# Designing a minibinder against a UspA domain-containing protein from Chytriomycetaceae

Target sequence: MSAAKTLNYEDVTQGYNPEAWKKDILHGRIIAIAIGTKDGSEDGSKAFYWTINNLLATSKNIGNKLVLLTGVAEKSSEPDLNVARQLLATHVSRVKTAGIDVDAVPVRALILKGDVRTSVCDAVDELGVDVLVVGTRGLGAVKRVVLGSVSDYLSKNVSCTCIIAK

Starting binder: DDDELVRVRLTPLRISDDELHRLAAAADDDDEWVYIPHGKIQHFFLPVINDDDDDEGSRIVTRREARLIVSSLVYALLDLDRLQ

Here is the predicted structure of the unmutated complex.
Amino acid sequence: MSAAKTLNYEDVTQGYNPEAWKKDILHGRIIAIAIGTKDGSEDGSKAFYWTINNLLATSKNIGNKLVLLTGVAEKSSEPDLNVARQLLATHVSRVKTAGIDVDAVPVRALILKGDVRTSVCDAVDELGVDVLVVGTRGLGAVKRVVLGSVSDYLSKNVSCTCIIAK
Amino acid sequence: DDDELVRVRLTPLRISDDELHRLAAAADDDDEWVYIPHGKIQHFFLPVINDDDDDEGSRIVTRREARLIVSSLVYALLDLDRLQ
């Protein structure tokens, strides 16, 4: 038996409890947000706040779990990894500041290593993500909602519902 | 401001890339929208509207109600996905 390709990531979740993350049909949904880096081809901050305001801050947010995803190159330097760690830590803090009860909405934060397009698709499959929210890359006034290549790829290739938010 | 009045236009049918571009180009810098691509579909768009044209399928609600409308539609879509 040859080894299957394994998702390459750094889990930066504080207090991860794998039993809380087992999926069954009586629990809520796993919601993932792709958060762009400073080099990013995607604006994860808009996707993040859209998700908070429209999916997590409503009365229908029962039993949901949140996954925050960002990507780095497979052989990233330690400074680049620290930027990604800080980006995710900042957004975990923003979940709490937005008034989301993180005891009721477990949060996971992962730094995916490799080609971000395939890495996110693989994470969606491996984690059982039910909906992925990504941002856009605006280009100005005319012909202006041009999806970044990563967001466009993800919207067409992930196995779950994908939402593009501006 | 959750009590601010906004106009909500929902586009439950698939739209072409040209129509998406046209809607995005008509949006002001403060407009918000969301788009759910083909295959899982309802295309919809939640604007903070400065357009006064009367349009079928739009209505004026509070921002709080707009969020409830959008979340209800998304959760209904996710429920339909579970049913196959």
């Amino acid at each position: 038996m040859s080894a299957a390709k394994t998702l390459n990531y750094e889990d930066v979740t504080q207090g991860y409890n794998p039993e809380a993350w087992k999926k069954d049909i009586l629990h809520g949904r796993i919601i993932a947000i792709a958060i762009g880096t400073k080099d990013g081809s995607e604006d994860g901050s808009k996707a993040f706040y859209w998700t908070i305001n429209n999916l997590l801050a409503t009365s229908k947010n029962i039993g949901n779990k949140l996954v925050l995803l960002t990507g780095v190159a497979e052989k990233s330097s330690e400074p680049d990894l620290n930027v990604a760690r800080q980006l995710l830590a900042t957004h975990v803090s923003r979940v709490k500041t937005a008034g989301i009860d993180v005891d009721a909405v477990p949060v996971r934060a992962l730094i995916l290593k490799g080609d971000v397009r395939t890495s996110v698709c693989d994470a969606v499959d491996e984690l059982g993500v039910d909906v992925l929210v990504v941002g856009t890359r605006g280009l100005g006034a005319v012909k202006r909602v041009v999806l970044g290549s990563v967001s466009d790829y993800l919207s067409k290739n992930v196995s779950c519902t994908c939402i593009i938010a501006k | 401001d959750d009590d601010e009045l906004v106009r909500v236009r929902l586009t439950p049918l698939r739209i072409s890339d040209d129509e998406l571009h046209r809607l995005a180009a008509a949006a002001d810098d403060d407009d918000e929208w969301v788009y759910i691509p083909h295959g899982k579909i309802q295309h919809f768009f939640l604007p903070v509207i400065n357009d006064d044209d009367d349009d079928e399928g739009s209505r004026i609600v509070t921002r709080r109600e707009a969020r409830l409308i959008v979340s209800s539609l998304v959760y209904a879509l996710l429920d339909l996905d579970r049913l196959q």

All structures and binding changes here are computed predictions, not laboratory measurements.

Mutant 1. Together, the binder swaps Ala24→Leu, Leu68→Ile and Leu78→Val seem to diminish predicted affinity. Leu78 originally rests against the target's Arg29, Val131 and Thr161, while the other two positions contribute little contact. A shorter valine may reach that patch poorly, but the mutant cannot be placed reliably on the target. The starting binder remains the baseline, the best design so far.

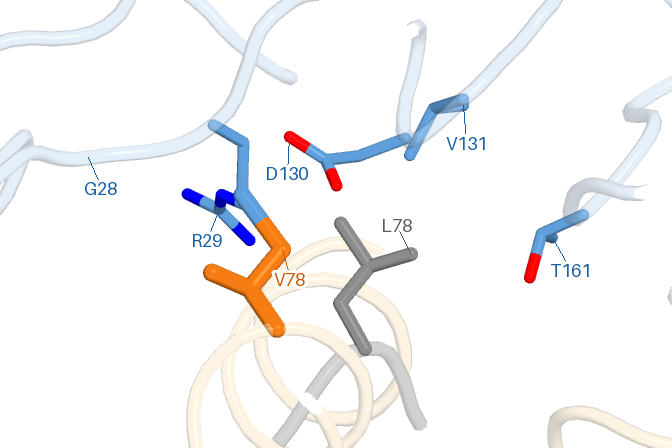
Leu78→Val near target Arg29, Val131 and Thr161, with the old side chain gray, the new one orange and target residues blue. Here and below, any dashes link polar atoms that lie close in one sampled model; the text follows the consensus of the predictions, so the two can differ.

Mutant 2. The binder bearing Ala24→Phe and Asp79→Gln is predicted to engage the target far less tightly than the baseline does. Neutral glutamine cannot reproduce Asp79's salt bridge with target Arg29. That is a possible cause, though the new binding geometry is uncertain and Phe24 may share the blame.

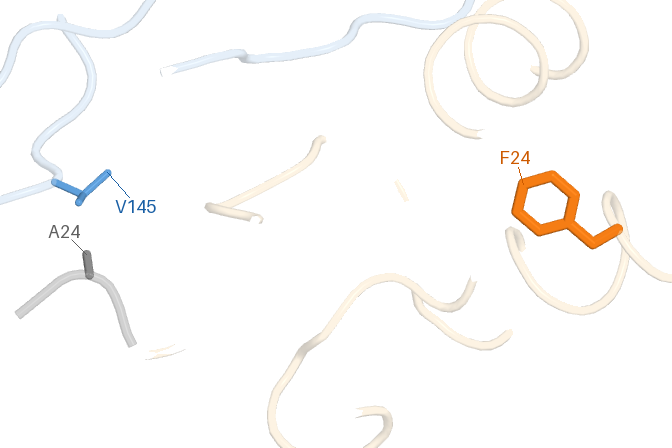
Ala24→Phe near target Val145, with the mutant overlaid on the earlier pose.

Mutant 3. After Ala24→Gly, Trp33→Ile and Tyr75→Phe, the binder is expected to show a large loss in affinity. In the baseline, Trp33 lies against target Thr136 and Lys166, and Tyr75 hydrogen-bonds to target Asn64 and the Leu55 backbone. Isoleucine offers less surface, phenylalanine lacks the hydroxyl, and glycine tends to weaken helices. Any of these could matter, and no dependable pose emerges.

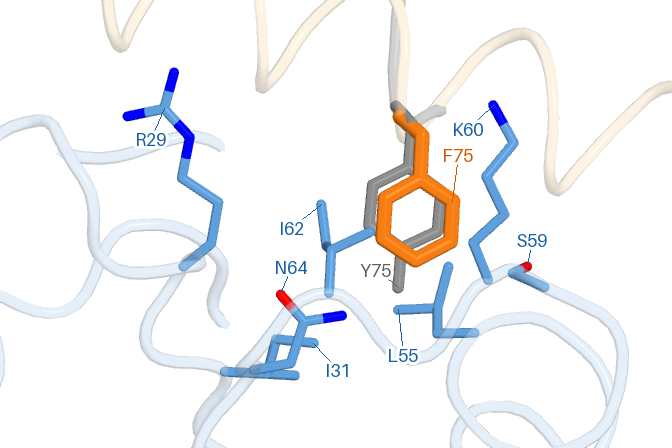
Tyr75→Phe near target Arg29, Leu55, Lys60 and Asn64.

Mutant 4. His21→Phe with Arg67→Leu seems to diminish predicted affinity sharply. His21 has no lasting target contact, whereas Arg67 leans on target Asn53. Leucine may suit that polar neighbor poorly, but the complex is too uncertain to tell.

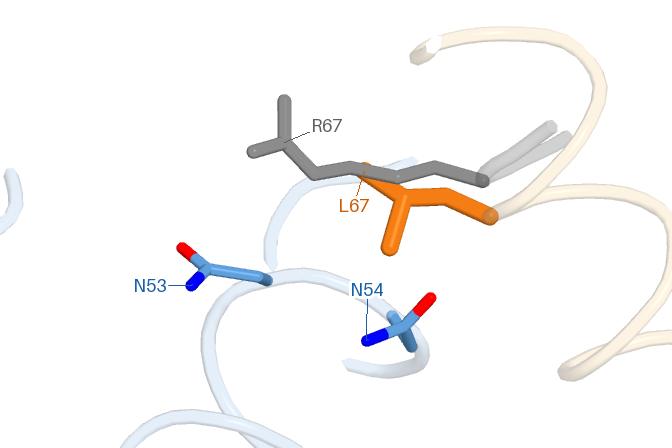
Arg67→Leu near target Asn53 and Asn54, with the mutant overlaid on the earlier pose.

Mutant 5. The binder bearing Leu13→Arg and Pro37→Lys is predicted to engage the target far more tightly than the baseline does. Position 13 stays out of contact. Pro37, in the binder's second strand, rests on target Ser155; Lys37 instead forms a backbone hydrogen bond with target Cys162. Proline has no backbone NH, so replacing it plausibly extends the pairing between binder and target strands, although the swap is not tested alone. Binder Asp29 and Asp31 also gain backbone bonds to target Lys166. This becomes the baseline.

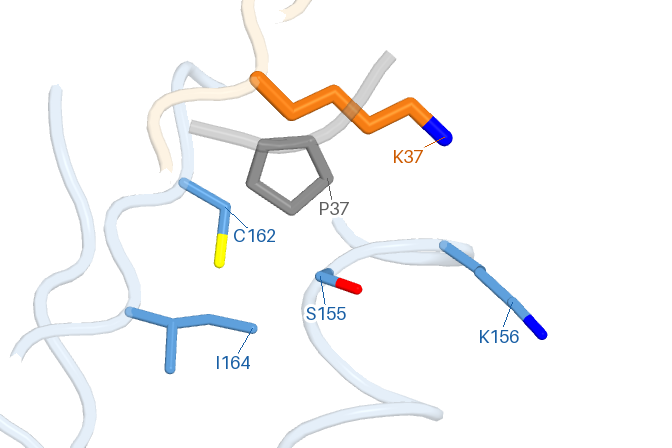
Pro37→Lys near target Ser155, Cys162 and Ile164.

Mutant 6. After Ala24→Met, Glu32→His and Arg67→Phe, the binder is expected to lose affinity. Met24 reaches target Leu147, and His32 bonds to the target's Lys166 backbone. However, Phe67 keeps only target Asn54 of arginine's two asparagine partners, binder Leu20 and His21 leave Leu147, and His21 loses its bond to target Asp152. The new contacts may simply displace more useful ones.

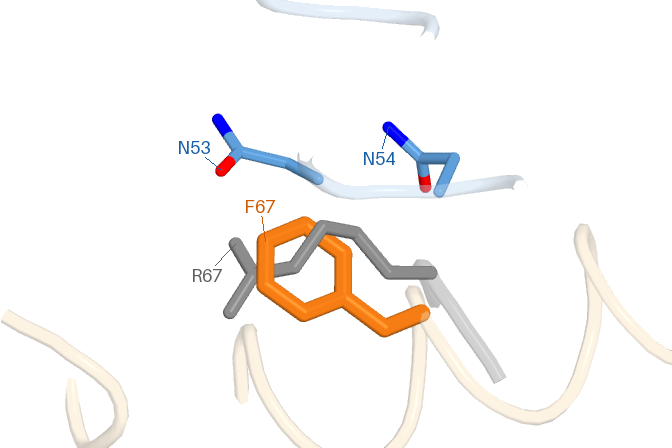
Arg67→Phe beside target Asn53 and Asn54.

Mutant 7. Leu20→Lys, Ala24→Phe and Leu78→Ala seem to lower predicted affinity. Lys20 trades packing on target Leu147 for a salt bridge with Asp152, close to the like-charged Lys156. Phe24 gains target Thr136, Leu147 and Ile164, but Ala78 only grazes the Arg29, Asp130 and Val131 patch that leucine covers. Losing both leucines may outweigh the additions.

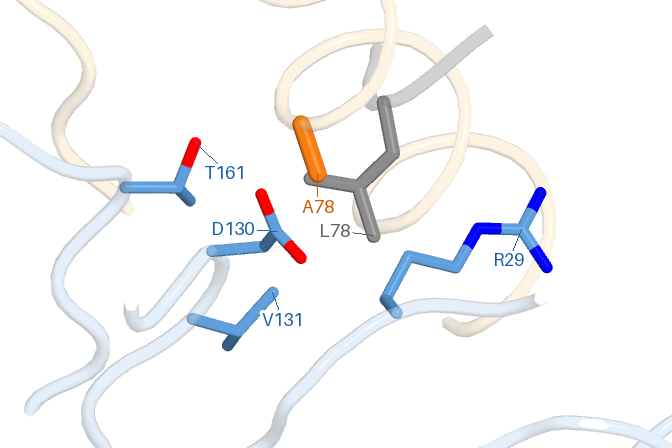
Leu78→Ala near target Arg29, Asp130, Val131 and Thr161.

Mutant 8. The binder bearing Leu20→Val and Val74→Phe is predicted to engage the target less tightly than the baseline does. Val20 no longer reaches target Leu147. Phe74 retains target Leu55 and Ile163 and adds Val131. Either the lost leucine contact costs more than the ring gains, or the ring is too bulky here.

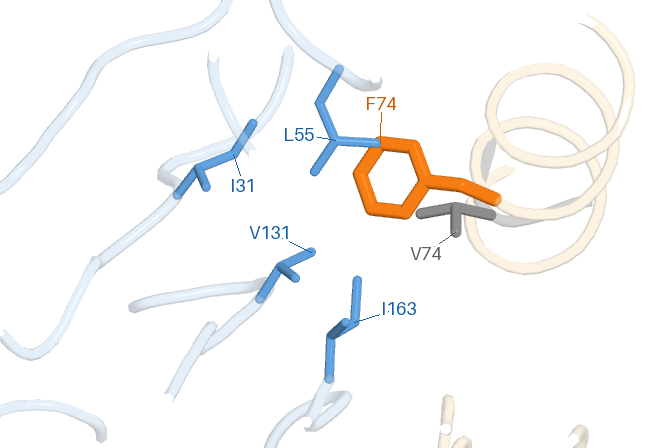
Val74→Phe near target Leu55, Val131 and Ile163.

Mutant 9. After Glu32→Trp and Trp33→Lys, a large loss in affinity is expected. Position 32 is marginal with either residue. Lys33 still touches target Lys166, but loses tryptophan's backbone bond to it and its packing on target Thr136 and Ile164. Binder Asp29 and Asp31 also release Lys166, suggesting that the broad ring anchors this end of the strand.

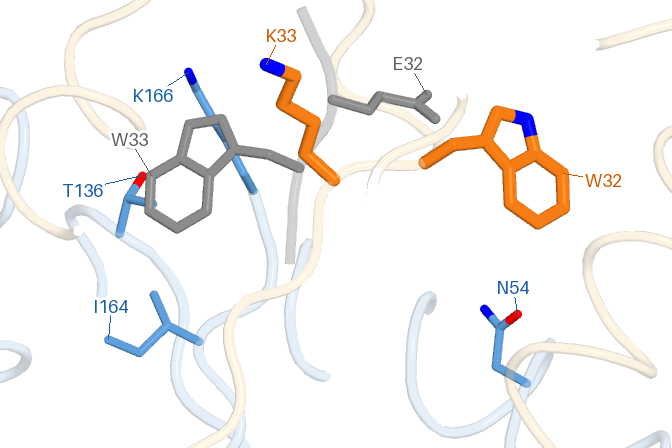
Trp33→Lys and Glu32→Trp near target Asn54, Thr136, Ile164 and Lys166.

Mutant 10. Pro12→Ile, His21→Arg and Ala66→Phe seem to enhance predicted affinity. Positions 12 and 66 make no stable target contact. Arg21 gives up histidine's contacts with target Leu147 and Asp152 and approaches the positive Lys156. These contacts do not explain the gain, which might arise within the binder's own fold. All three swaps enter the baseline.

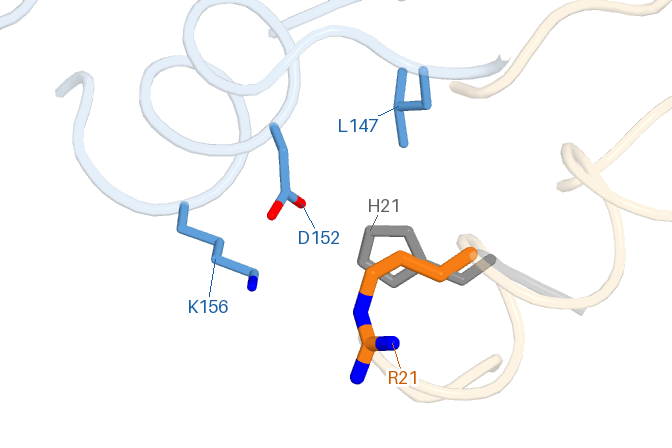
His21→Arg near target Leu147, Asp152 and Lys156.

Mutant 11. The binder bearing Ala24→Arg and Arg82→Ile is predicted to engage the target less tightly than the baseline does. Arg24 gains a salt bridge with target Asp152, while binder Leu20 slips off Leu147. Ile82 merely brushes target Arg29, abandoning arginine's hydrogen bonds to the backbone of target Asp24, Ile25, His27 and Gly28. Those bonds may be worth arginine's repulsion from Arg29.

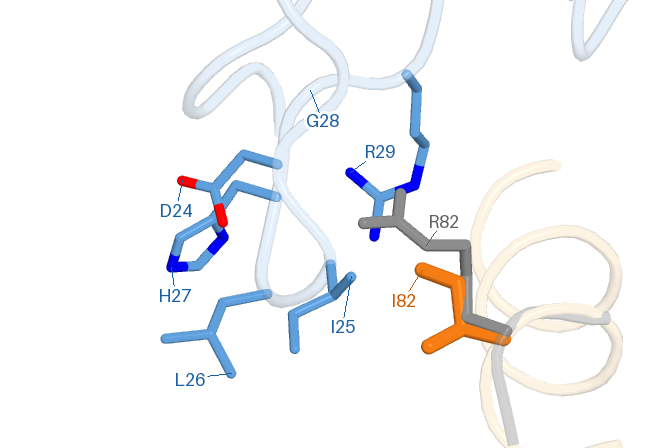
Arg82→Ile beside the target segment from Asp24 to Arg29.

Mutant 12. After Tyr35→Trp and Tyr75→His, the binder is expected to show a large loss in affinity. Trp35 preserves the backbone pairing with target Ile164 and adds packing on Ser155 and Cys162. His75 still touches target Leu55, but loses Lys60 and both of tyrosine's hydrogen bonds. The shorter side chain at 75 is the likelier cause, though binder Leu20 also leaves target Leu147.

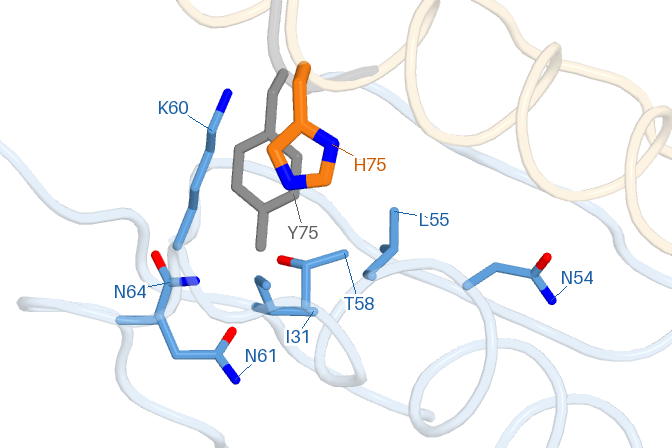
Tyr75→His near target Leu55, Lys60 and Asn64.

Mutant 13. Lys37→Pro with Arg82→Leu seems to diminish predicted affinity greatly. Proline removes the bonds to the backbone of target Cys162 and Ser155, and binder Asp29 and Asp31 lose target Lys166, reversing gains seen in mutant 5. Leu82 lies against target Arg29 but cannot make arginine's hydrogen bonds to the neighboring loop. Both swaps plausibly contribute.

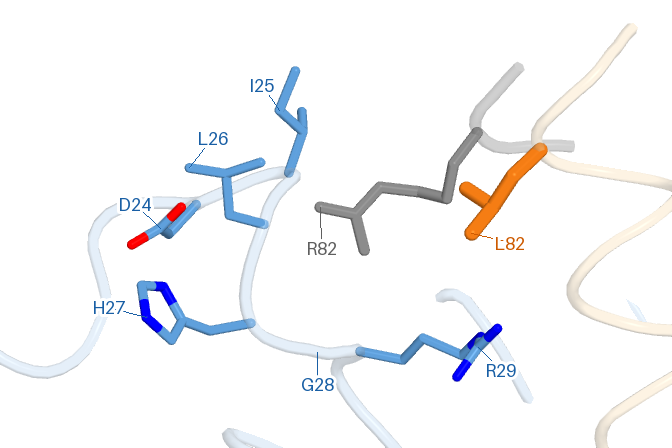
Arg82→Leu near target Ile25, His27, Gly28 and Arg29.

Mutant 14. The binder bearing Ala24→Pro, Lys37→Tyr and Asp81→Glu is predicted to engage the target far less tightly than the baseline does. Tyr37 keeps the backbone bond with target Cys162, exchanging the Ser155 bond for packing on Ser155 and Lys156. Glu81 gains a bond to target Thr161. Pro24 loses alanine's faint contacts and may distort the binder's first helix, a plausible but unisolated cause.

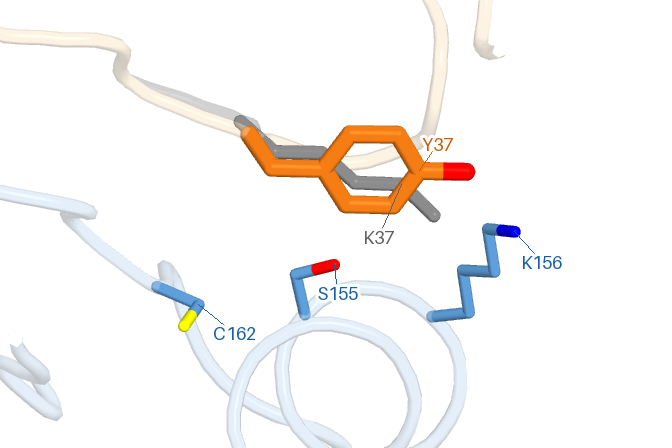
Lys37→Tyr near target Ser155, Lys156 and Cys162.

Mutant 15. After Gln42→Ala and Pro47→Ala, the binder is expected to gain affinity. Both positions lie in its third strand, without sustained target contact before or after. Elsewhere, binder Arg21 no longer crowds target Lys156, while binder His38 loses a bond to target Thr161. Any benefit is presumably indirect. This mutant becomes the baseline.

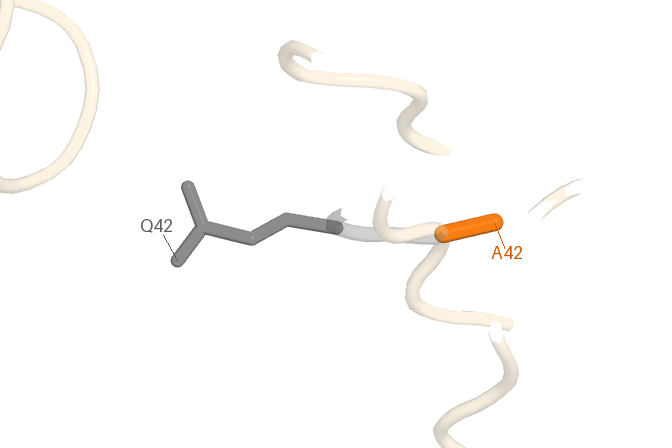
Gln42→Ala, with the old binder overlaid on the new pose and no target residue near enough to draw.

Mutant 16. Leu78→Ile and Arg82→Tyr seem to diminish predicted affinity. Ile78 touches the same target residues as leucine: Arg29, Asp130 and Val131. Tyr82 stays against target His27 but loses arginine's bond to its backbone. That loss may be responsible, although isoleucine is also less favorable in a helix.

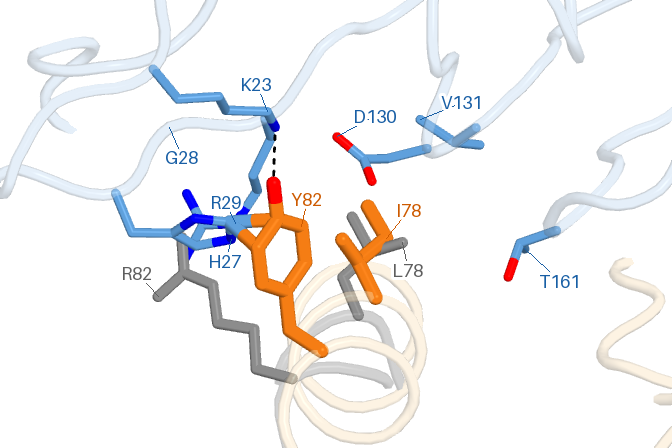
Arg82→Tyr and Leu78→Ile near target His27, Arg29, Asp130 and Val131.

Mutant 17. The binder bearing Lys37→Ser and Asp79→Leu is predicted to engage the target far less tightly than the baseline does. Ser37 keeps the bonds to target Ser155 and Cys162, and Leu79 loses only a faint contact with target Arg29, so local changes explain little. Binder Arg67 loses target Asn53 and Tyr75 loses its packing on Leu55 and Lys60, hinting that the second helix shifts.

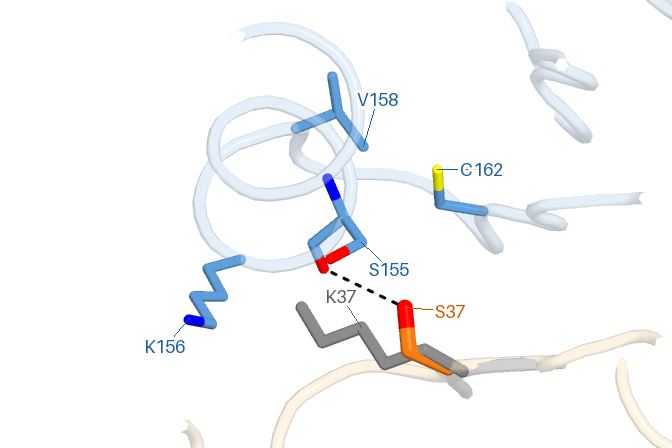
Lys37→Ser near target Ser155, Lys156 and Cys162.

The best design overall is mutant 15, with a confidently modelled interface and far better predicted binding than the start. It carries Pro12→Ile, Leu13→Arg, His21→Arg, Pro37→Lys, Gln42→Ala, Pro47→Ala and Ala66→Phe.

Final binder: DDDELVRVRLTIRRISDDELRRLAAAADDDDEWVYIKHGKIAHFFLAVINDDDDDEGSRIVTRREFRLIVSSLVYALLDLDRLQ

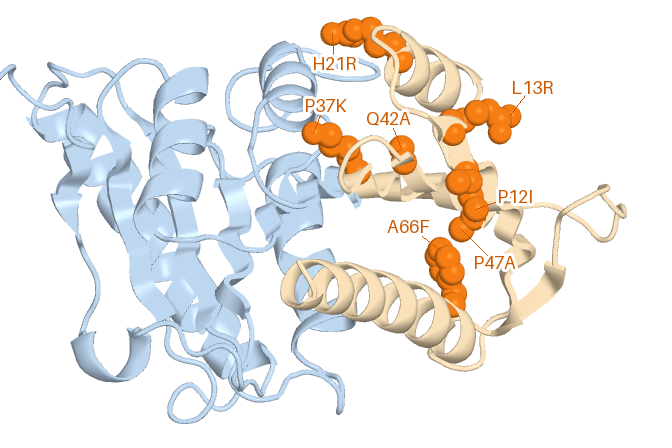
The final complex, with the target pale blue, the binder pale orange and side chains that differ from the start as orange spheres.

Since every mutant combines swaps, preferences at single positions remain inferences. The predictions favor a binder strand that pairs with target Cys162, Ile164 and Lys166, using aromatic Trp33 and Tyr35 and a free backbone NH at 37, where lysine appears in the best design. Binder Val34 and Ile36 supply hydrophobic packing on target Trp50 and Ile163.

In the second helix, they favor compact Val70 and Val74 against target Trp50, Leu55 and Ile163, and Leu78 over Val131. Long polar side chains complete that face: Arg67 by target Asn53 and Asn54, Tyr75 bonding to Asn64 and the Leu55 backbone, and Arg82 bonding to the His27 backbone. In the first helix, Leu20 covers target Leu147, and Arg21 ends up in a salt bridge with Asp152.

The predictions disfavor proline at binder position 37, smaller replacements for Leu20, Trp33, Tyr75 or Leu78, and hydrophobic replacements for Arg67 or Arg82. Every mutant that alters Ala24 or Asp79 also fares worse, and added contacts repeatedly fail to help when established ones are lost.